Side-chain replacements in a minibinder against a DUF5615 protein

The target, a DUF5615 domain-containing protein from unclassified Acidobacteriota: MKIKLDENLPFSLAIPLTGLGHDVHTTHEENLIGHADREIWESAQNESRFLITQDLDFSDLRQFSPGSHHGILLVRLHSPSRGNFAGRVVELFQTENVADWAGSFIVAAEREIRLLKTPLRPS

The starting 69-residue minibinder: PSEEDMINLVLEDFVKLKPGPPSKKELAKARRIILMVLAEDPGEFKRQAKKPAWRKALAQYIVNVIANQ

Predicted structure:
Amino acid sequence: MKIKLDENLPFSLAIPLTGLGHDVHTTHEENLIGHADREIWESAQNESRFLITQDLDFSDLRQFSPGSHHGILLVRLHSPSRGNFAGRVVELFQTENVADWAGSFIVAAEREIRLLKTPLRPS
Amino acid sequence: PSEEDMINLVLEDFVKLKPGPPSKKELAKARRIILMVLAEDPGEFKRQAKKPAWRKALAQYIVNVIANQ
């Protein structure tokens, strides 16, 4: 899967995900190669990438309209640390069929996963 | 092995995995990426960089980022 890591995540998370066969990009290497001004959301969509993040304001779900994104994993841990966050993401990618997450909004905590389907507007 | 030795082992893997020889600019970018990983958590880097599979995964990540330019 093609993945974009949010800048708030440990940069080193790219390593185990690449070891599992995924094509991973982060904003840090984009700054090195001249893409410094792109927002993470725009960058992920322009590259057709699944976004992994820990701090996304999804109180405004209108930004994530049906058919407008390639999928999002929001990891929200009770007591986050760099190691715990990286470990949880790797565990999820080892135990879940992450290809099924394309275009979906996933919220993960320490021991649970919730699939938030793209909201359909009434009418 | 020193931090410099570990960095050089990753760079060797990068050269092996990259299609064709890397330019001076590509080598400099690869080194900067390795240094960013080191700076994030030096203790973790030292523990992980001893493992050949970890170095190969990092080198493959660097190839993916640079070669997709």
């Amino acid at each position: 899967m093609k993945i974009k890591l949010d800048e708030n995540l440990p940069f080193s998370l790219a390593i185990p995900l690449t070891g599992l066969g995924h094509d991973v990009h982060t904003t840090h290497e984009e700054n090195l190669i001249g893409h410094a001004d792109r927002e993470i959301w725009e960058s992920a969509q322009n590259e057709s990438r699944f976004l992994i993040t820990q701090d996304l304001d999804f109180s405004d779900l209108r930004q994530f309209s049906p058919g407008s994104h390639h999928g999002i994993l929001l990891v929200r841990l009770h007591s986050p640390s760099r190691g715990n966050f990286a470990g949880r993401v790797v565990e999820l990618f080892q135990t879940e069929n992450v290809a099924d997450w394309a275009g979906s909004f996933i919220v993960a905590a320490e021991r649970e996963i919730r699939l938030l389907k793209t909201p359909l507007r009434p009418s | 092995p020193s931090e410099e030795d570990m960095i050089n082992l990753v760079l060797e893997d990068f050269v092996k995995l990259k299609p064709g020889p890397p330019s001076k600019k590509e080598l400099a970018k690869a080194r900067r990426i390795i240094l960013m990983v080191l700076a994030e958590d030096p203790g973790e880097f030292k523990r992980q960089a001893k493992k050949p599979a970890w170095r190969k995964a990092l080198a493959q990540y660097i190839v993916n980022v640079i070669a997709n330019q």

The site centered on a target helix carrying Phe11, Ser12, Ile15 and Thr18, with Pro10, the strand around His25, His28, Glu29, Leu32, Ile33 and Arg82 nearby. The binder met it with helices 2 and 4. All structures and binding effects here were computed, not measured. Each round made one replacement in the baseline, meaning the best design so far, and was judged against it.

The first round changed Asn64 to Gln in binder helix 4 and was computed to be unfavorable. Asn64 had only grazed the target's Thr18, His22, Asp23 and His25. The variant could not be placed reliably, so the cost of the longer amide went unexplained.

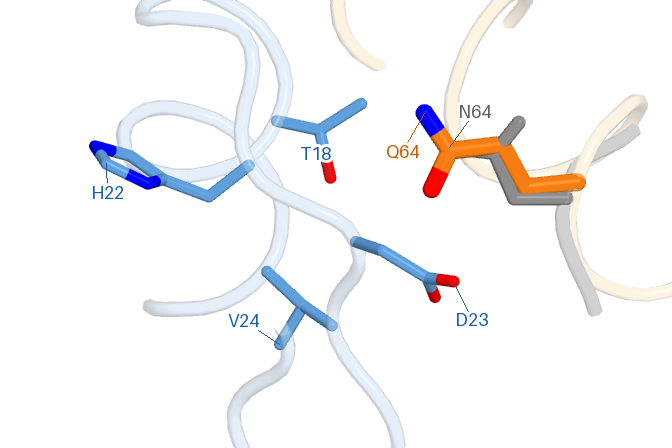
Asn64 to Gln near target Thr18, His22, Asp23 and Val24, with the old side chain gray, the new one orange and the target's residues blue. Dashes in these pictures mark polar contacts in a single prediction; the discussion ignores those that don't recur across predictions.

Ala57 to Ser, in the same helix, was computed to be neutral. Both small side chains rested on the target's Ile15. Binder Tyr61 and Asn68 gained hydrogen bonds to target Thr26 and His25, respectively, without a net benefit, and alanine stayed.

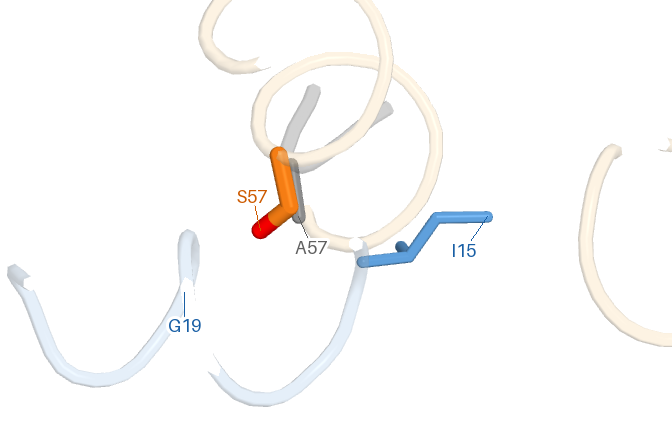
Ala57 to Ser beside target Ile15 and Gly19.

Next came Lys29 to His in binder helix 2, computed to be strongly favorable. The lysine had brushed the target's Ile33, and the histidine held no consistent contact, so direct contacts did not explain the gain. Elsewhere, binder Ile33 now packed against target Glu29, and binder Asn68 lay against target His25 and hydrogen-bonded to it, perhaps reflecting a better overall fit. His29 entered the baseline.

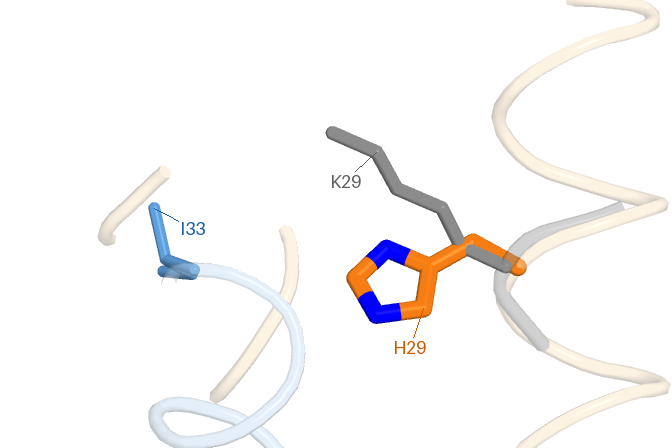
Lys29 to His near target Ile33.

For Leu58 to Phe in binder helix 4, the computed effect was neutral. The ring leaned on the target's Ile15 as leucine had, while binder Ile33 lost touch with target Glu29. The extra bulk found no new partner, and leucine was kept.

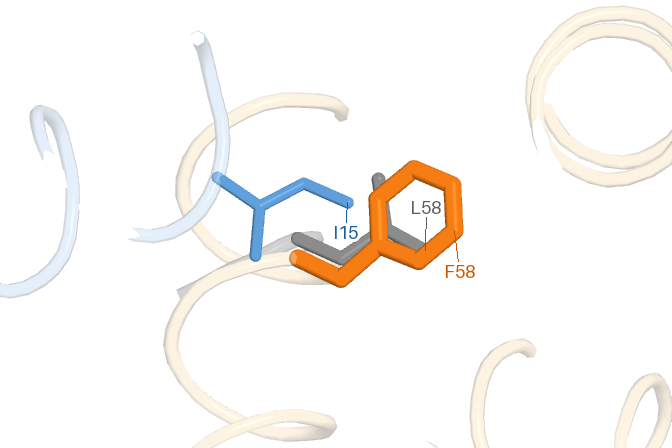
Leu58 to Phe beside target Ile15.

Changing the binder's Leu58 to Glu was computed to be strongly unfavorable. Where leucine had covered the target's Ile15, the variant had no dependable bound position. A carboxylate is costly to bury against a hydrocarbon side chain, which was the likely problem.

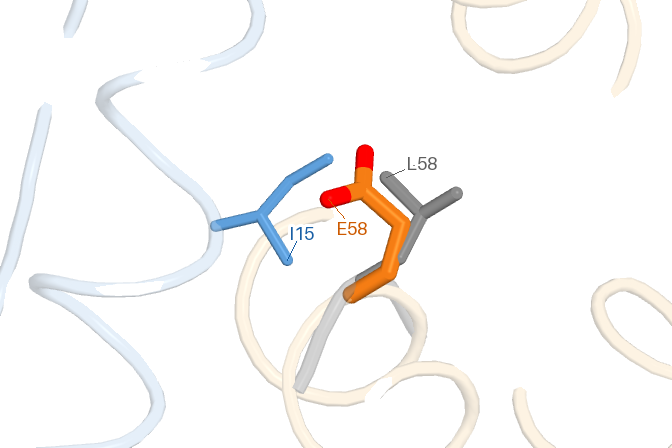
Leu58 to Glu beside target Ile15, with the variant laid onto the earlier design's pose.

Leu58 to Ile was computed to be unfavorable. The binder still reached the target's Ile15, and its Met36 gained contact with target Leu32, while its Ile33 left target Glu29. That last loss had also occurred with phenylalanine, so a likelier cause was isoleucine's branching near the backbone, which suits helices less well.

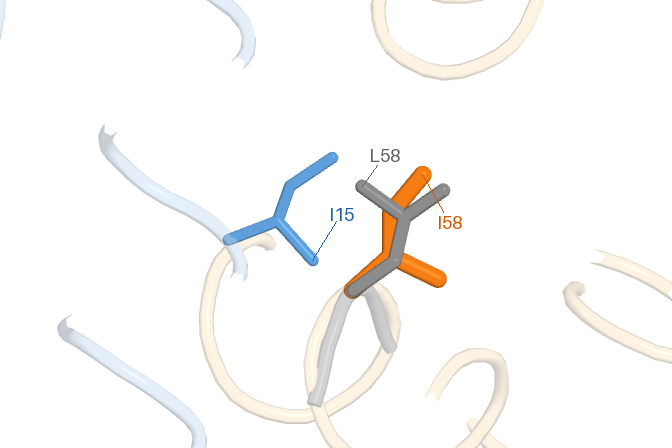
Leu58 to Ile beside target Ile15.

Near the end of binder helix 4, Asn68 to Leu made no appreciable computed difference. Leucine gave up the hydrogen bond to the target's His25 but still lay against it, suggesting that this bond was dispensable. Asparagine remained.

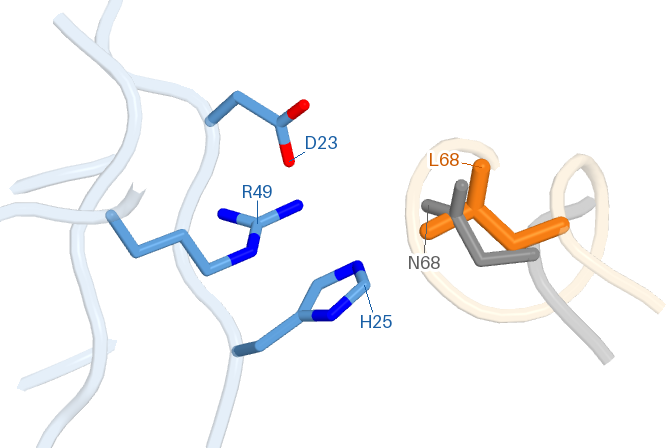
Asn68 to Leu near target Asp23, His25 and Arg49.

The round that took Met36 to Tyr, in binder helix 2, was computed to be unfavorable. Both residues contacted the target's Phe11 and His28. The partners gave no explanation, though flexible methionine may have fitted these rings better than a rigid tyrosine.

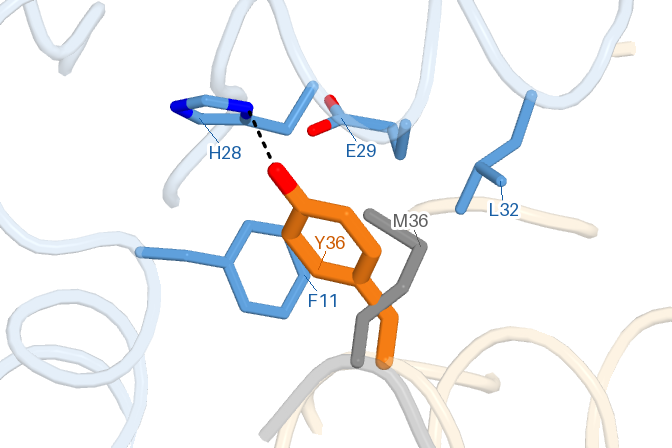
Met36 to Tyr among target Phe11, His28, Glu29 and Leu32.

Trp54 to Val in binder helix 4 was computed to be unfavorable. The broad indole had packed against the target's Ile15, which valine hardly reached, probably leaving that hydrophobic surface less covered.

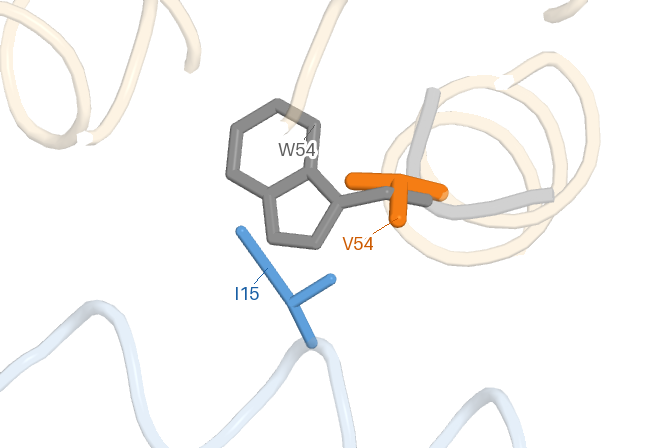
Trp54 to Val beside target Ile15.

Shortening Glu40 to Asp in binder helix 2 had an unfavorable computed effect. Glutamate had packed against the target's Pro10, Phe11 and Arg82, hydrogen-bonded to the backbone of Phe11 and Ser12 and to the Ser12 side chain, and formed a salt bridge with Arg82. Aspartate kept only the salt bridge, and binder Ile33 lost target Phe11 and Glu29. Backbone amides at the start of a helix welcome a carboxylate, and aspartate was apparently too short to reach them.

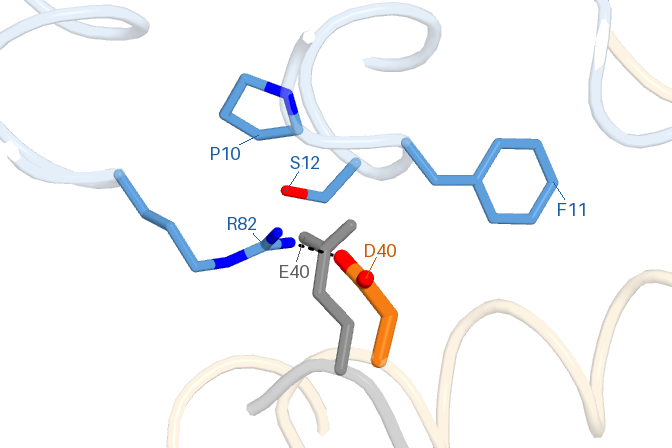
Glu40 to Asp near target Pro10, Phe11, Ser12 and Arg82.

Val37 to Ala, also in helix 2, was computed to be favorable. Valine had touched the target's Phe11 and Ile15, whereas alanine touched only Phe11. However, binder His29 now packed against target Ile33, and binder Met36 against target Glu29. The smaller, helix-friendly residue may have let the helix settle closer. Ala37 joined His29 in the baseline.

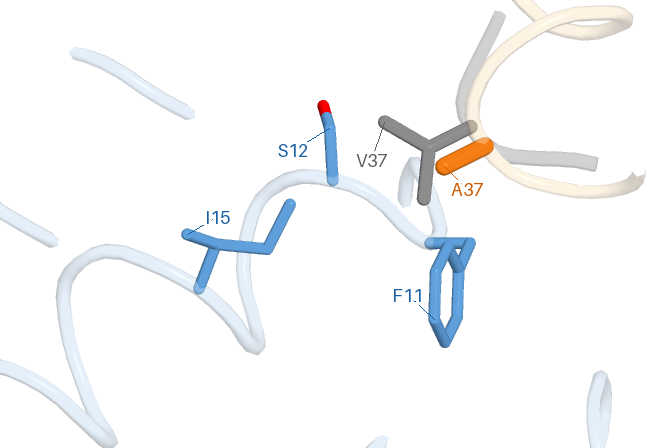
Val37 to Ala near target Phe11, Ser12 and Ile15.

Replacing the binder's Met36 with Arg was computed to be unfavorable. Methionine had been lying against the target's Phe11, His28, Glu29 and Leu32. Arginine kept Phe11 and His28 and made a salt bridge with Glu29, but lost Leu32, while binder His29 left target Ile33. The ion pair seemingly could not repay the poorer nonpolar fit.

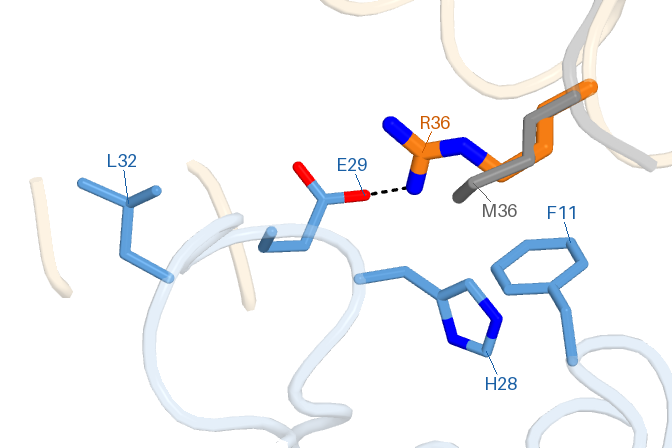
Met36 to Arg among target Phe11, His28, Glu29 and Leu32.

In binder helix 2, the charge reversal Arg32 to Glu was computed to be unfavorable. Arginine had packed against the target's Leu32, which glutamate only skimmed. Target Glu29 gained a hydrogen bond from binder Tyr61, but lost its contact with binder Met36 and a hydrogen bond that binder His29 had been making in the baseline. Shorter reach and added negative charge near that glutamate could both have contributed.

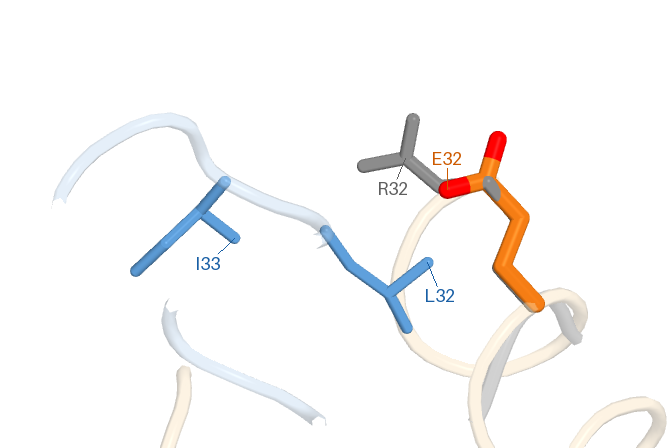
Arg32 to Glu near target Leu32 and Ile33.

The computed effect of Trp54 to Leu in the binder was unfavorable. Leucine kept the target's Ile15 and added Pro16. Binder Glu44 and Gln48 reached target Ser12, and binder Glu40 traded target Pro10 for His28, while binder His29 lost its hydrogen bond and binder Ile33 its packing with target Glu29. Together with the valine result, this suggested that the large ring helped seat the binder.

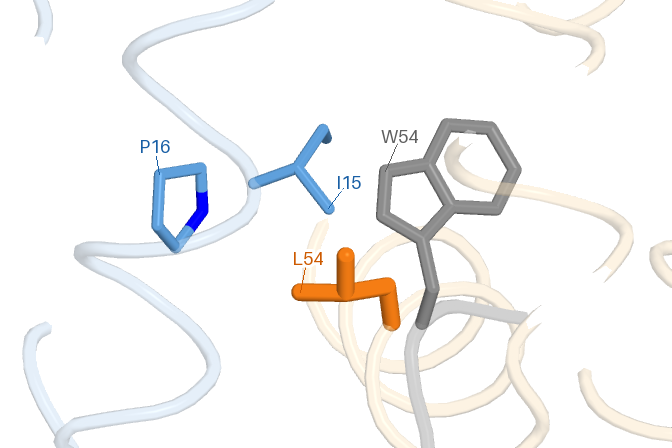
Trp54 to Leu beside target Ile15 and Pro16.

Leu58 to Phe, now in a binder carrying Ala37, was computed to be favorable. Leucine had touched only the target's Ile15, but this time the ring also reached Phe11. The baseline differed from the earlier attempt only at position 37, so removing valine had plausibly opened room for the ring. Phe58 was carried forward.

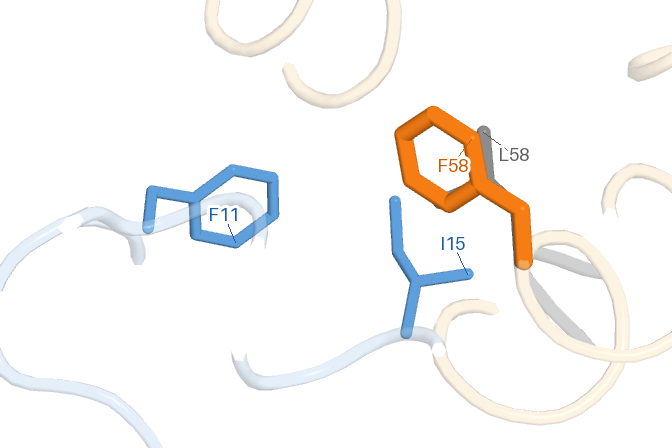
Leu58 to Phe beside target Phe11 and Ile15.

On this baseline, Glu40 to Asp was computed to be strongly unfavorable. The salt bridge to the target's Arg82 survived, but the packing and hydrogen bonds across Pro10, Phe11 and Ser12 disappeared. Binder Ile33 also left target Phe11, and binder Arg32 lost a hydrogen bond to the backbone of target Leu32. Charge alone again seemed insufficient.

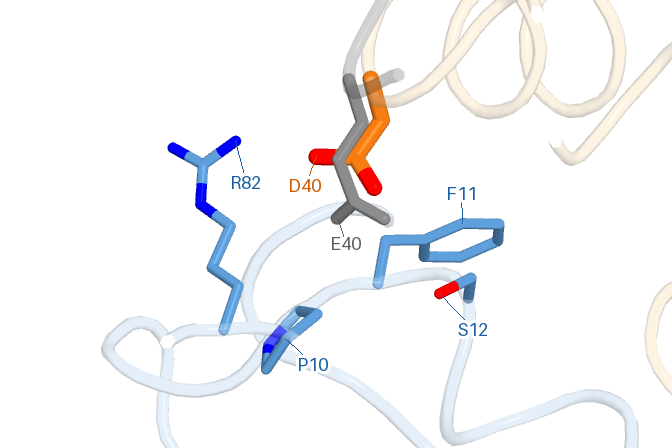
Glu40 to Asp near target Pro10, Phe11, Ser12 and Arg82.

Turning the binder's Glu40 to Lys was computed to be strongly unfavorable. Lysine lost glutamate's hydrogen bonds and salt bridge, and scarcely met the target's Phe11 and Arg82. Binder Asn68 gained packing against target His25, but binder His29 lost its target contacts and binder Arg32 its hydrogen bond. A positive amine cannot accept bonds from backbone amides and was probably repelled by Arg82.

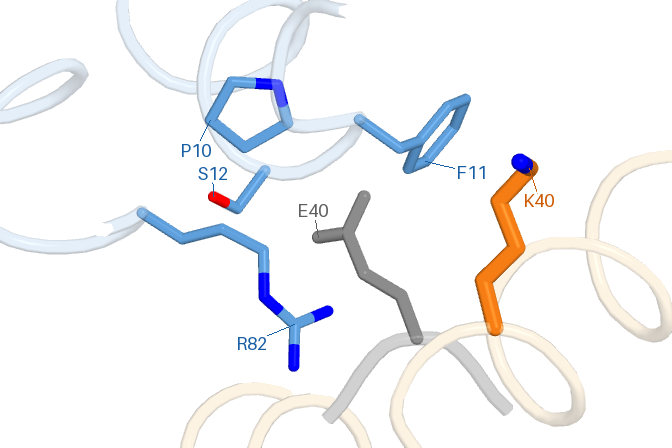
Glu40 to Lys near target Pro10, Phe11, Ser12 and Arg82.

The best design combined Lys29 to His, Val37 to Ala and Leu58 to Phe. It was computed to be far more favorable than the start, with a confidently predicted interface.

Its sequence: PSEEDMINLVLEDFVKLKPGPPSKKELAHARRIILMALAEDPGEFKRQAKKPAWRKAFAQYIVNVIANQ

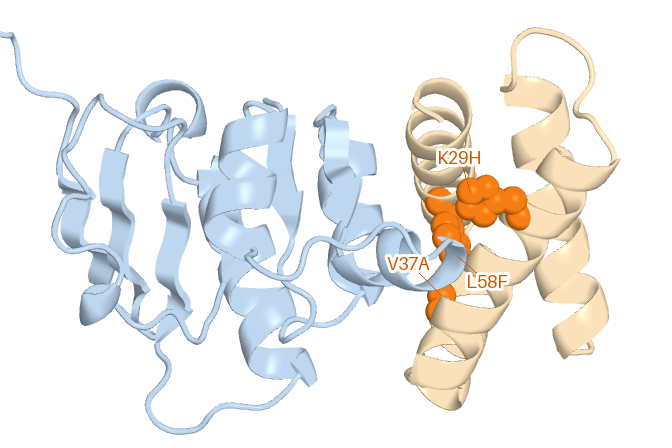
The final complex, with the target pale blue, the binder pale orange and the side chains that differ from the start as orange spheres.

For this target, the predictions favored nonpolar cover over Phe11 and Ile15, supplied by binder Ile33, Met36, Ala37, Trp54, Ala57 and Phe58. They favored a large ring at binder position 54, a flexible nonpolar chain at 36 and a small residue at 37, with phenylalanine at 58 helping only once alanine was there. Binder Glu40 appeared to be the polar anchor, with the length and charge to engage both the target's Phe11–Ser12 backbone and Arg82. Toward target Glu29, Leu32 and Ile33, the predictions favored His29 and Arg32 in the binder. Binder Tyr61 spanned target Phe11, Ala14, Thr18, Val24 and Thr26 but was never varied, while position 57 tolerated serine and 68 tolerated leucine.

The predictions disfavored a shorter or positive residue at binder position 40, glutamate at 32 or 58, isoleucine at 58, smaller aliphatic residues at 54, tyrosine or arginine at 36, and glutamine at 64.